Side-chain changes in a minibinder against a bacterial DUF2284 protein

The site on this bacterial DUF2284 domain-containing protein consists mostly of loops. A helix spends its backbone hydrogen bonds internally, so a helical binder must rely on side chains to meet this irregular, partly polar surface. Every structure and binding outcome described here comes from computational prediction rather than measurement.

Target sequence: MIDDKNALSLFEEMRKVATKEKALVEVINPSDIEVRESVRLKCLIPLCEYYGVCRLCPPHLPPLSEIRAALRFYHVGVLVALKFPLSEVDLEKFHHDFSYELKLLDLVHRLENIAQSAGCREAIGLVVGGCKLCPTCAPPDEPCLHPYKARPSPEGLGIDIMGLALKSGLIVQWPPKESVVLIGLILF

Starting 67-residue binder: SEEERKKIMGEIAKEQVGKLLQEYVETGDKKAFRAAAKLANEASENIDPDSYYELRQMHIKAYRAVQ

The predicted pose of the binder on its target:
Amino acid sequence: MIDDKNALSLFEEMRKVATKEKALVEVINPSDIEVRESVRLKCLIPLCEYYGVCRLCPPHLPPLSEIRAALRFYHVGVLVALKFPLSEVDLEKFHHDFSYELKLLDLVHRLENIAQSAGCREAIGLVVGGCKLCPTCAPPDEPCLHPYKARPSPEGLGIDIMGLALKSGLIVQWPPKESVVLIGLILF
Amino acid sequence: SEEERKKIMGEIAKEQVGKLLQEYVETGDKKAFRAAAKLANEASENIDPDSYYELRQMHIKAYRAVQ
Repeated sequence: MIDDKNALSLFEEMRKVATKEKALVEVINPSDIEVRESVRLKCLIPLCEYYGVCRLCPPHLPPLSEIRAALRFYHVGVLVALKFPLSEVDLEKFHHDFSYELKLLDLVHRLENIAQSAGCREAIGLVVGGCKLCPTCAPPDEPCLHPYKARPSPEGLGIDIMGLALKSGLIVQWPPKESVVLIGLILF
Repeated sequence: SEEERKKIMGEIAKEQVGKLLQEYVETGDKKAFRAAAKLANEASENIDPDSYYELRQMHIKAYRAVQ
């Protein structure tokens, strides 16, 4: 673990923003992130509906060896959790209404921007699931319609985000008993 | 109401996109797929969440059918 006064100040700014959105955050050491082929395998078995369809899902993502190499250059990780109490959401409609995932994306994007504005040029956010910014991805020979905001999931990169959240103490148990939880990650 | 407007726009988008995706499935013509994608994405801000979900499912189904 490498701790830096600038990193702590940056985390506190991120926590302030997240608290306004009623999100929980937890700092992690990126060296605790394990990239595993078994996590990415779950995109194929059973076949995820987004596999091959979304440009930010396998097989369009880099090999895991490249992901492992890239992770070595990050110094701080911040986990972000949005919880939606089951008493307050219609679980049936939750699966059809992507505004919940887009809320996480918006928050993660804002936290990423905080890091970038502080000089962390390579800061990157990761969000849950296949990208929901478009009903359909632009064809491969056309630009992404949201190049500044679209982000892959940790699972697509081989990261066991639930395991990481449990290890960090952000989440006490999985699955949560009385809520739906969406988890993002910022690296900087 | 705004909610009713979005539902109406959602039905229109699904009908228009469905025609283009059916053409893609029948012919393999990627131009039809691109047109469907552009239409769905242009409509996306003005449609209800259920129609948004259904447009995604239509896209996935058509993509898989041609692979």

The binder faces the site with helices 2 and 3. Each trial modifies the current lead, the best design so far. Residues belong to the binder unless marked as the target's.

(1) The A37P/S44A/H59Q variant shows improved predicted binding. On helix 2, proline extends the alanine's contact with target T136 to target C137 and A138, while A44 stays against target P135. On helix 3, Q59 keeps target T136, reaches target V53 and hydrogen-bonds to the target C137 backbone. A closer hold on this loop plausibly explains the gain, and all three changes carry forward.

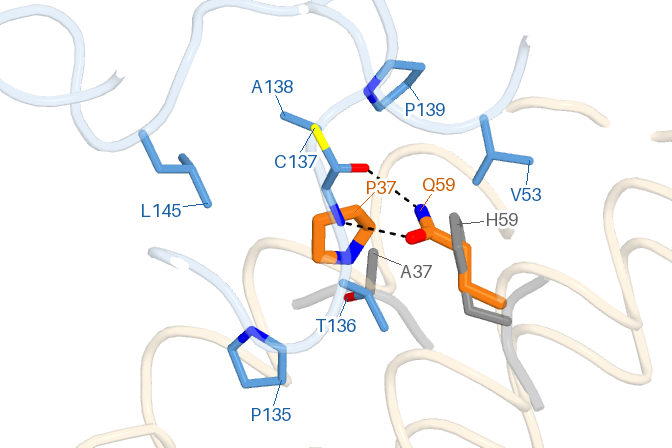
A37P and H59Q near target V53 and T136 to A138, with old side chains gray, new ones orange and target residues blue. Dashes in these pictures mark polar contacts in a single prediction; the description keeps to bonds found in a majority of the models.

(2) With P37H/Q59I/I60Y in place, the binder is predicted to fall far short of the current lead, and no reliable complex emerges. Isoleucine cannot reproduce the Q59 hydrogen bond, and the larger rings may crowd the target loops, including target E49 and Y50, where I60 rests.

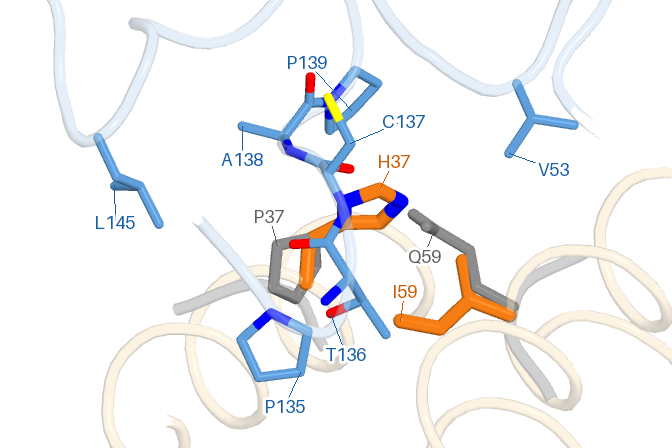
P37H and Q59I overlaid on the earlier pose, beside target V53, T136 and C137.

(3) The predicted interface for A40G/P49A/Q59I is far worse than the current lead's, with no well-defined placement. The Q59 amide is again removed, while glycine gives up the methyl against target P135 and T136 and may loosen helix 2. P49 has little contact to lose.

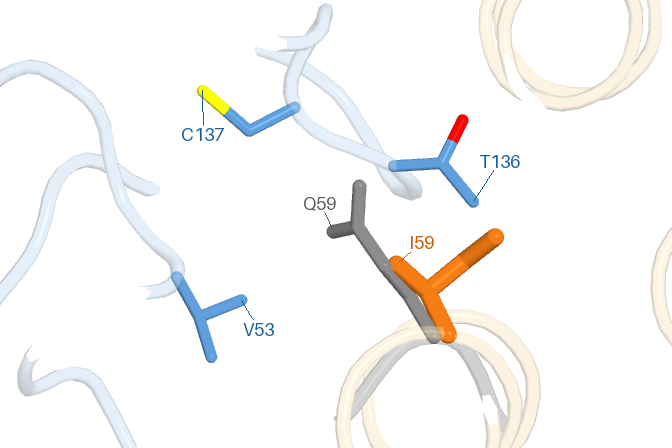
Q59I beside target V53, T136 and C137.

(4) P37Q/R56Y/I60R leaves a much weaker predicted binder, without a settled orientation. R56, on helix 3, lies against target Y50 and F98 and hydrogen-bonds to the backbone of target C131, C134 and P135. A rigid tyrosine probably cannot reproduce that network, though replacing the compact P37 and I60 may also matter.

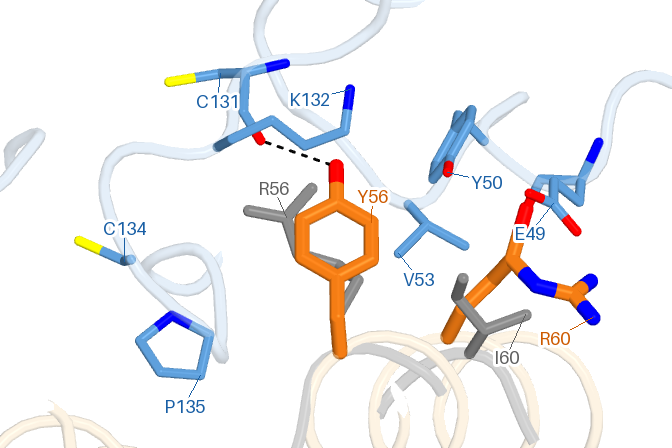
R56Y and I60R near target E49, Y50, C131 and C134.

(5) The computed effect of A44E/I60Q/Y63F is to weaken binding greatly, leaving the pose uncertain. Glutamate would put charge against the nonpolar ring of target P135, and glutamine makes position 60 polar. Phenylalanine retains the ring that covers target G52 and V53, so it seems the mildest change.

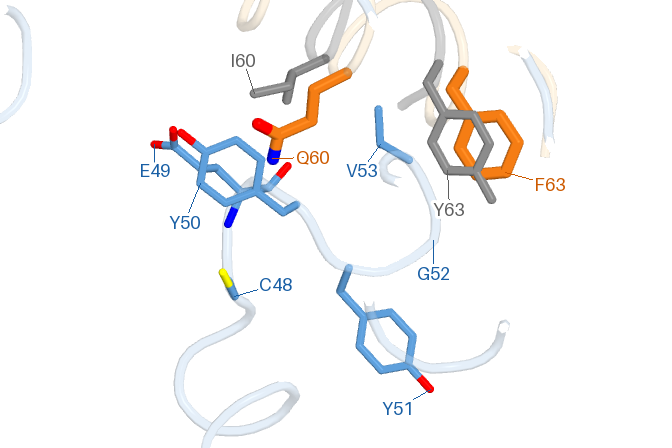
I60Q and Y63F along target C48 to V53.

(6) A40Y/Y52M/R64Y sharply lowers predicted affinity and yields no dependable structure. R64, near the end of helix 3, hydrogen-bonds to the backbone of target C48, E49 and Y51, which a single hydroxyl is unlikely to match. Tyrosine may also overfill the space between position 40 and target P135, while methionine lacks the hydroxyl Y52 offers the target backbone.

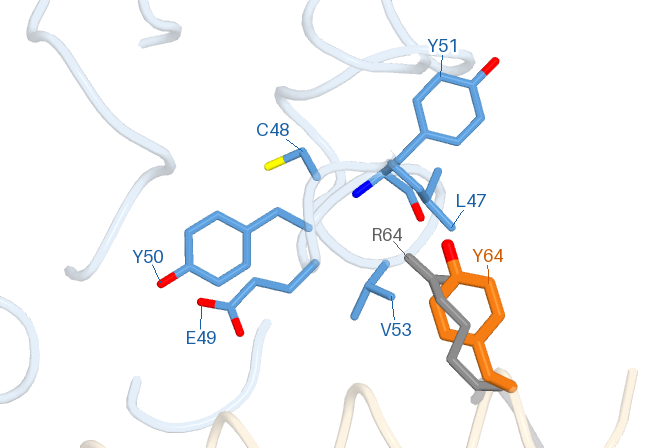
R64Y overlaid on the earlier pose, beside target C48, E49 and Y51.

(7) The N41Q/Y53F/R56Q variant shows essentially unchanged predicted binding and is not adopted. Q41 keeps the hydrogen bond to target H146, and F53 still covers target H96 and F98 despite losing a hydrogen bond to the former. Q56 preserves bonds to the backbone of target C131 and C134 and adds one to target Y50, suggesting that hydrogen bonding matters more here than charge.

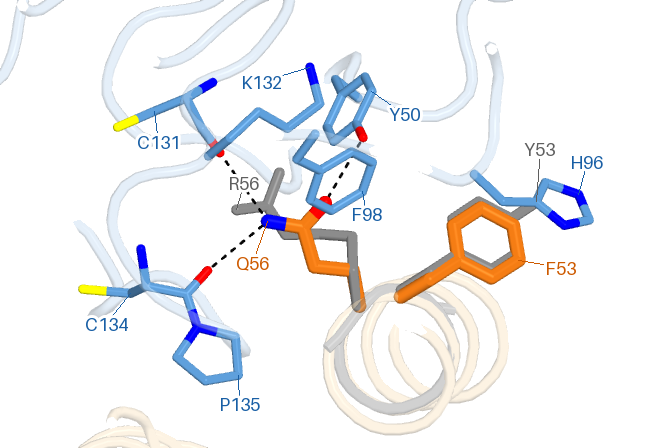
R56Q and Y53F near target Y50, H96, F98 and C134.

(8) With F33Y/K38Y/N41A in place, the binder is predicted to outbind the current lead, and all three changes are kept. Y38 trades a salt bridge with target E142 for a hydrogen bond and lies against target L145. A41 loses its bond to target H146 and only grazes target L145, perhaps making room for the new ring. Position 33 stays on target P139.

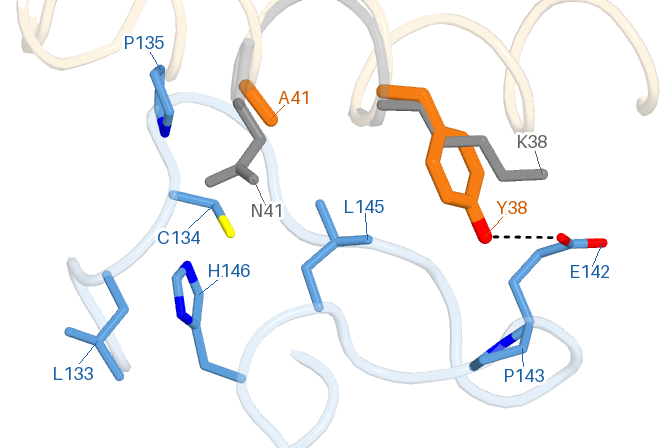
N41A and K38Y near target E142, L145 and H146.

(9) The modelled interface for R34K/Y52M/Y53D is much poorer than the current lead's. K34 keeps the salt bridge to target D141 but not to target E142. M52 retains only target P135, D53 nearly loses contact with the target, and R56 sheds backbone bonds. Stripping both aromatic rings from target F98 is one plausible cause.

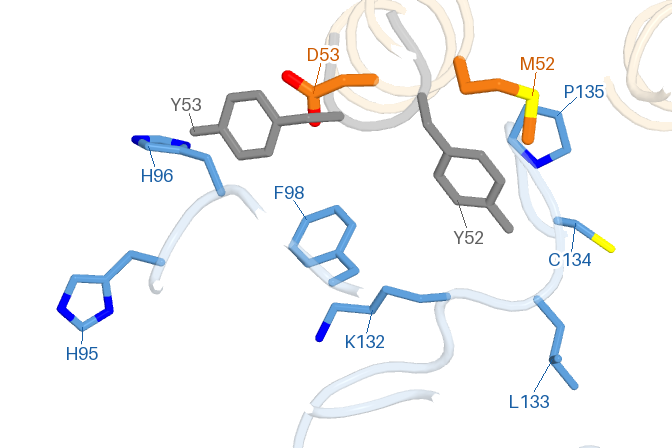
Y52M and Y53D near target H96, F98 and P135.

(10) A40S/R56Q/R64K leaves the binder far weaker in prediction, with no clear docking mode. Since R56Q is tolerated in trial 7, suspicion falls on the polar serine facing target P135 and on lysine, which lacks the broad, planar donor group of R64. The combination could also be responsible.

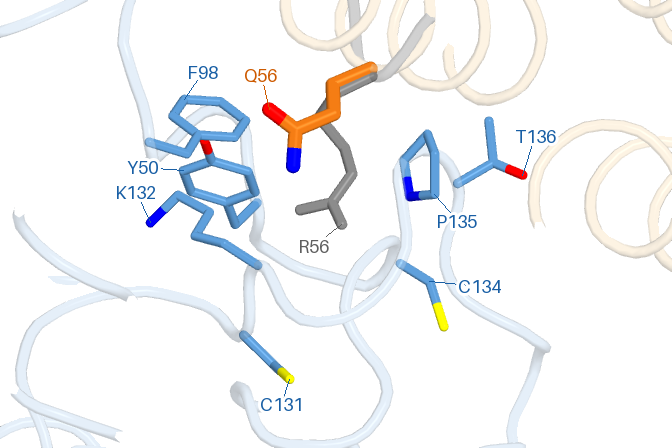
R56Q overlaid on the earlier pose, beside target Y50, C131 and C134.

(11) What Y33I/Y38L/L55V does to predicted binding is weaken it severely, and the complex is poorly defined. Leucine cannot hydrogen-bond to target E142. The beta-branched residues at 33 and 55 suit helices less well and may fall short of target P139 and P135, respectively.

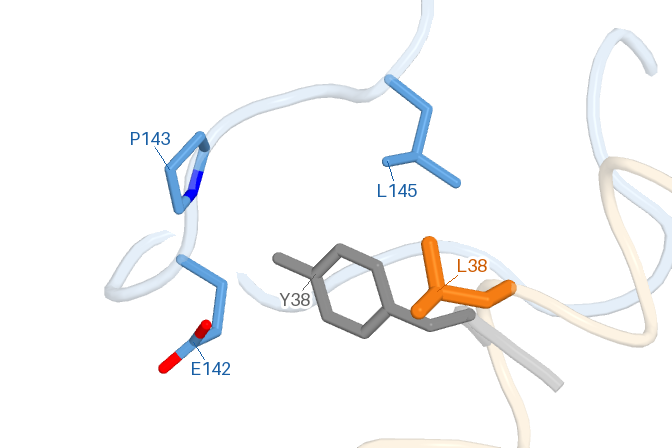
Y38L overlaid on the earlier pose, beside target E142, P143 and L145.

(12) P37A/Y63H/R64K greatly lowers expected affinity. A37 loses target C137, whereas H63 still touches target V53 and bonds to the target G52 backbone. K64 makes no lasting contact, forfeiting all of arginine's backbone bonds. Together with trial 10, this suggests that positive charge alone is insufficient at 64.

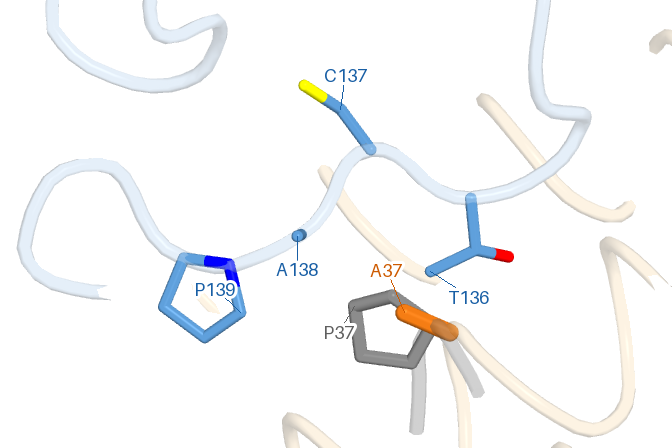
P37A along target T136 to P139.

(13) The P37I/A40L/Q59M variant shows greatly reduced predicted binding and no trustworthy pose. Isoleucine and leucine add bulk where helix 2 runs close to target P135 through A138, and methionine cannot replace the bond to target C137. Close fit and polar complementarity seem to outweigh hydrophobicity here.

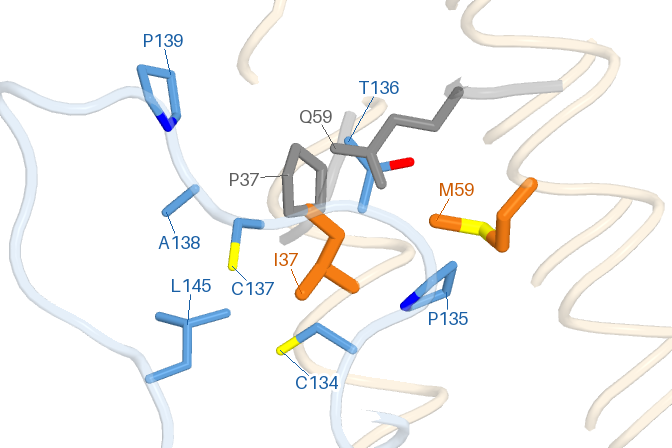
P37I and Q59M along target C134 to P139.

(14) With A36Q/D50E/Y52K in place, the modelled binder outperforms the current lead, and the three changes carry forward. Previously almost idle, positions 36 and 50 now reach far enough to hydrogen-bond to target T136 and H96, respectively. K52 keeps contact with target F98 but loses tyrosine's other packing and its bonds to the backbone of target K132 through C134. The new bonds may offset those losses.

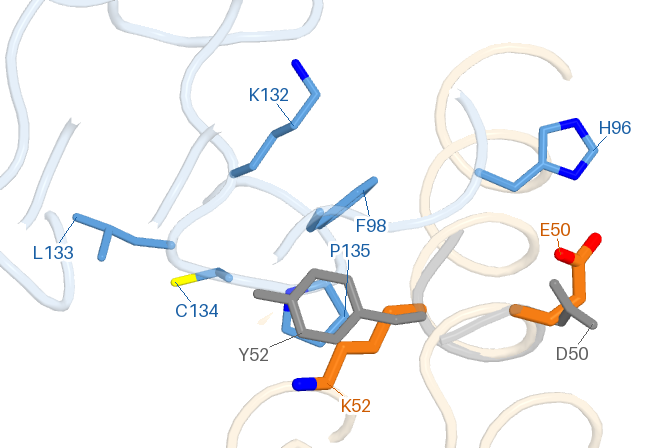
Y52K and D50E near target H96, F98 and K132 to C134.

(15) The computed interface for Q57L/I60T/R64Q is far worse than the current lead's. L57 loses the hydrogen bond to target E49. T60 gains one to that residue's backbone but gives up target Y50 and V53, and Q64 merely brushes target L47. Helix 3 appears to lose most of its hold on this loop.

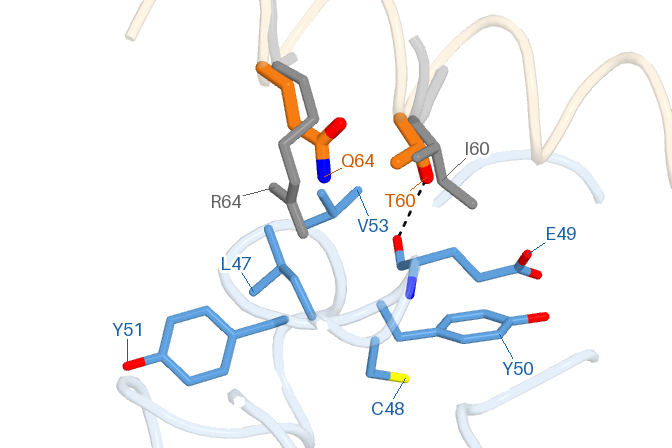
R64Q and I60T near target L47 to Y51 and V53.

(16) E50L/Y53W/R56E leaves a far weaker predicted binder that cannot be placed reliably. Unlike arginine or glutamine, charged glutamate cannot donate hydrogen bonds to the target's backbone carbonyls. Leucine also removes the group that bonds to target H96, and tryptophan may be too large at 53.

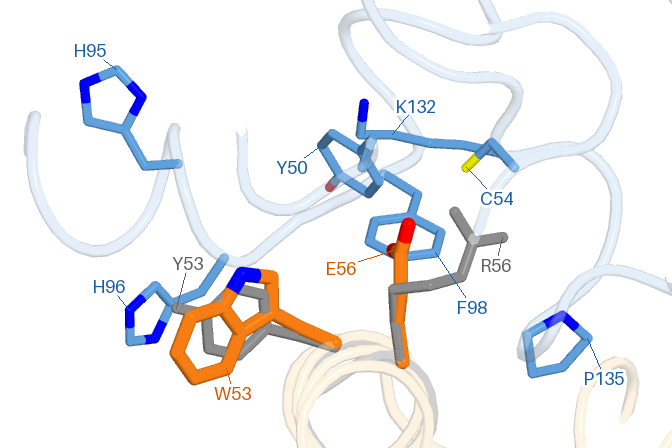
R56E and Y53W overlaid on the earlier pose, beside target Y50, H96 and F98.

(17) The predicted effect of P49K/Q57H/I60D is to weaken binding greatly, with no convincing pose. Aspartate replaces hydrophobic packing with a negative charge beside target E49, a likely repulsion. Histidine may disturb the Q57 bond to that same residue, and losing P49 may alter the start of helix 3.

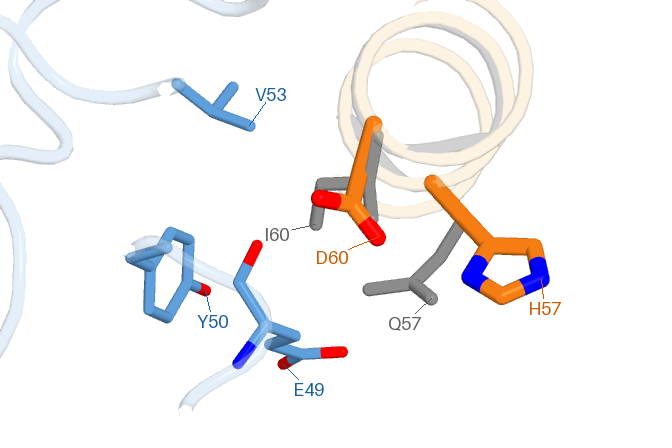
I60D and Q57H overlaid on the earlier pose, beside target E49, Y50 and V53.

(18) Q36Y/Y38F/Y53L lowers computed affinity steeply and leaves the arrangement unresolved. Phenylalanine lacks the hydroxyl that bonds to target E142 and the target P143 backbone. Y36 may not preserve the bond to target T136, and L53 removes the ring against target H96 and F98.

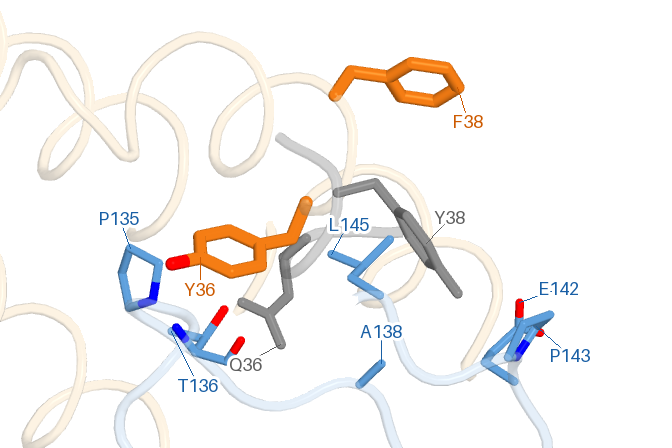
Y38F and Q36Y overlaid on the earlier pose, beside target T136, E142 and P143.

The best design is that of trial 14, which also carries the changes from trials 1 and 8. It is predicted to bind far better than the starting design, through a confidently modelled interface.

Final sequence: SEEERKKIMGEIAKEQVGKLLQEYVETGDKKAYRAQPYLAAEAAENIDPESKYELRQMQIKAYRAVQ

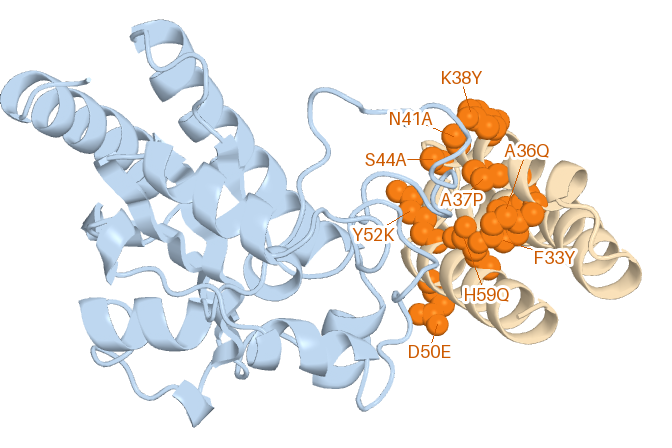
The final complex, with the target pale blue, the binder pale orange and side chains that differ from the start as orange spheres.

Because every trial combines changes, preferences at single positions remain inferences. The predictions favor hydrogen-bond donors facing the target's loop backbone: arginine at 64, glutamine at 59 and arginine at 56, where glutamine passes in one context. Around them, they favor I60 and Y63 against target E49 through V53, Q57 bonded to target E49, and tyrosine or phenylalanine at 53 against target H96 and F98. Helix 2 does best with compact P37, A40 and A44, with R34 and Y38 meeting the acidic target D141 and E142. Q36 and E50 add polar contacts at the edges, while 41 and 52 allow some variation. The predictions disfavor bulk at 37 and 40, polar or large residues at 60, acids at 53 and 56, nonpolar residues at 59, and every tested replacement of R64.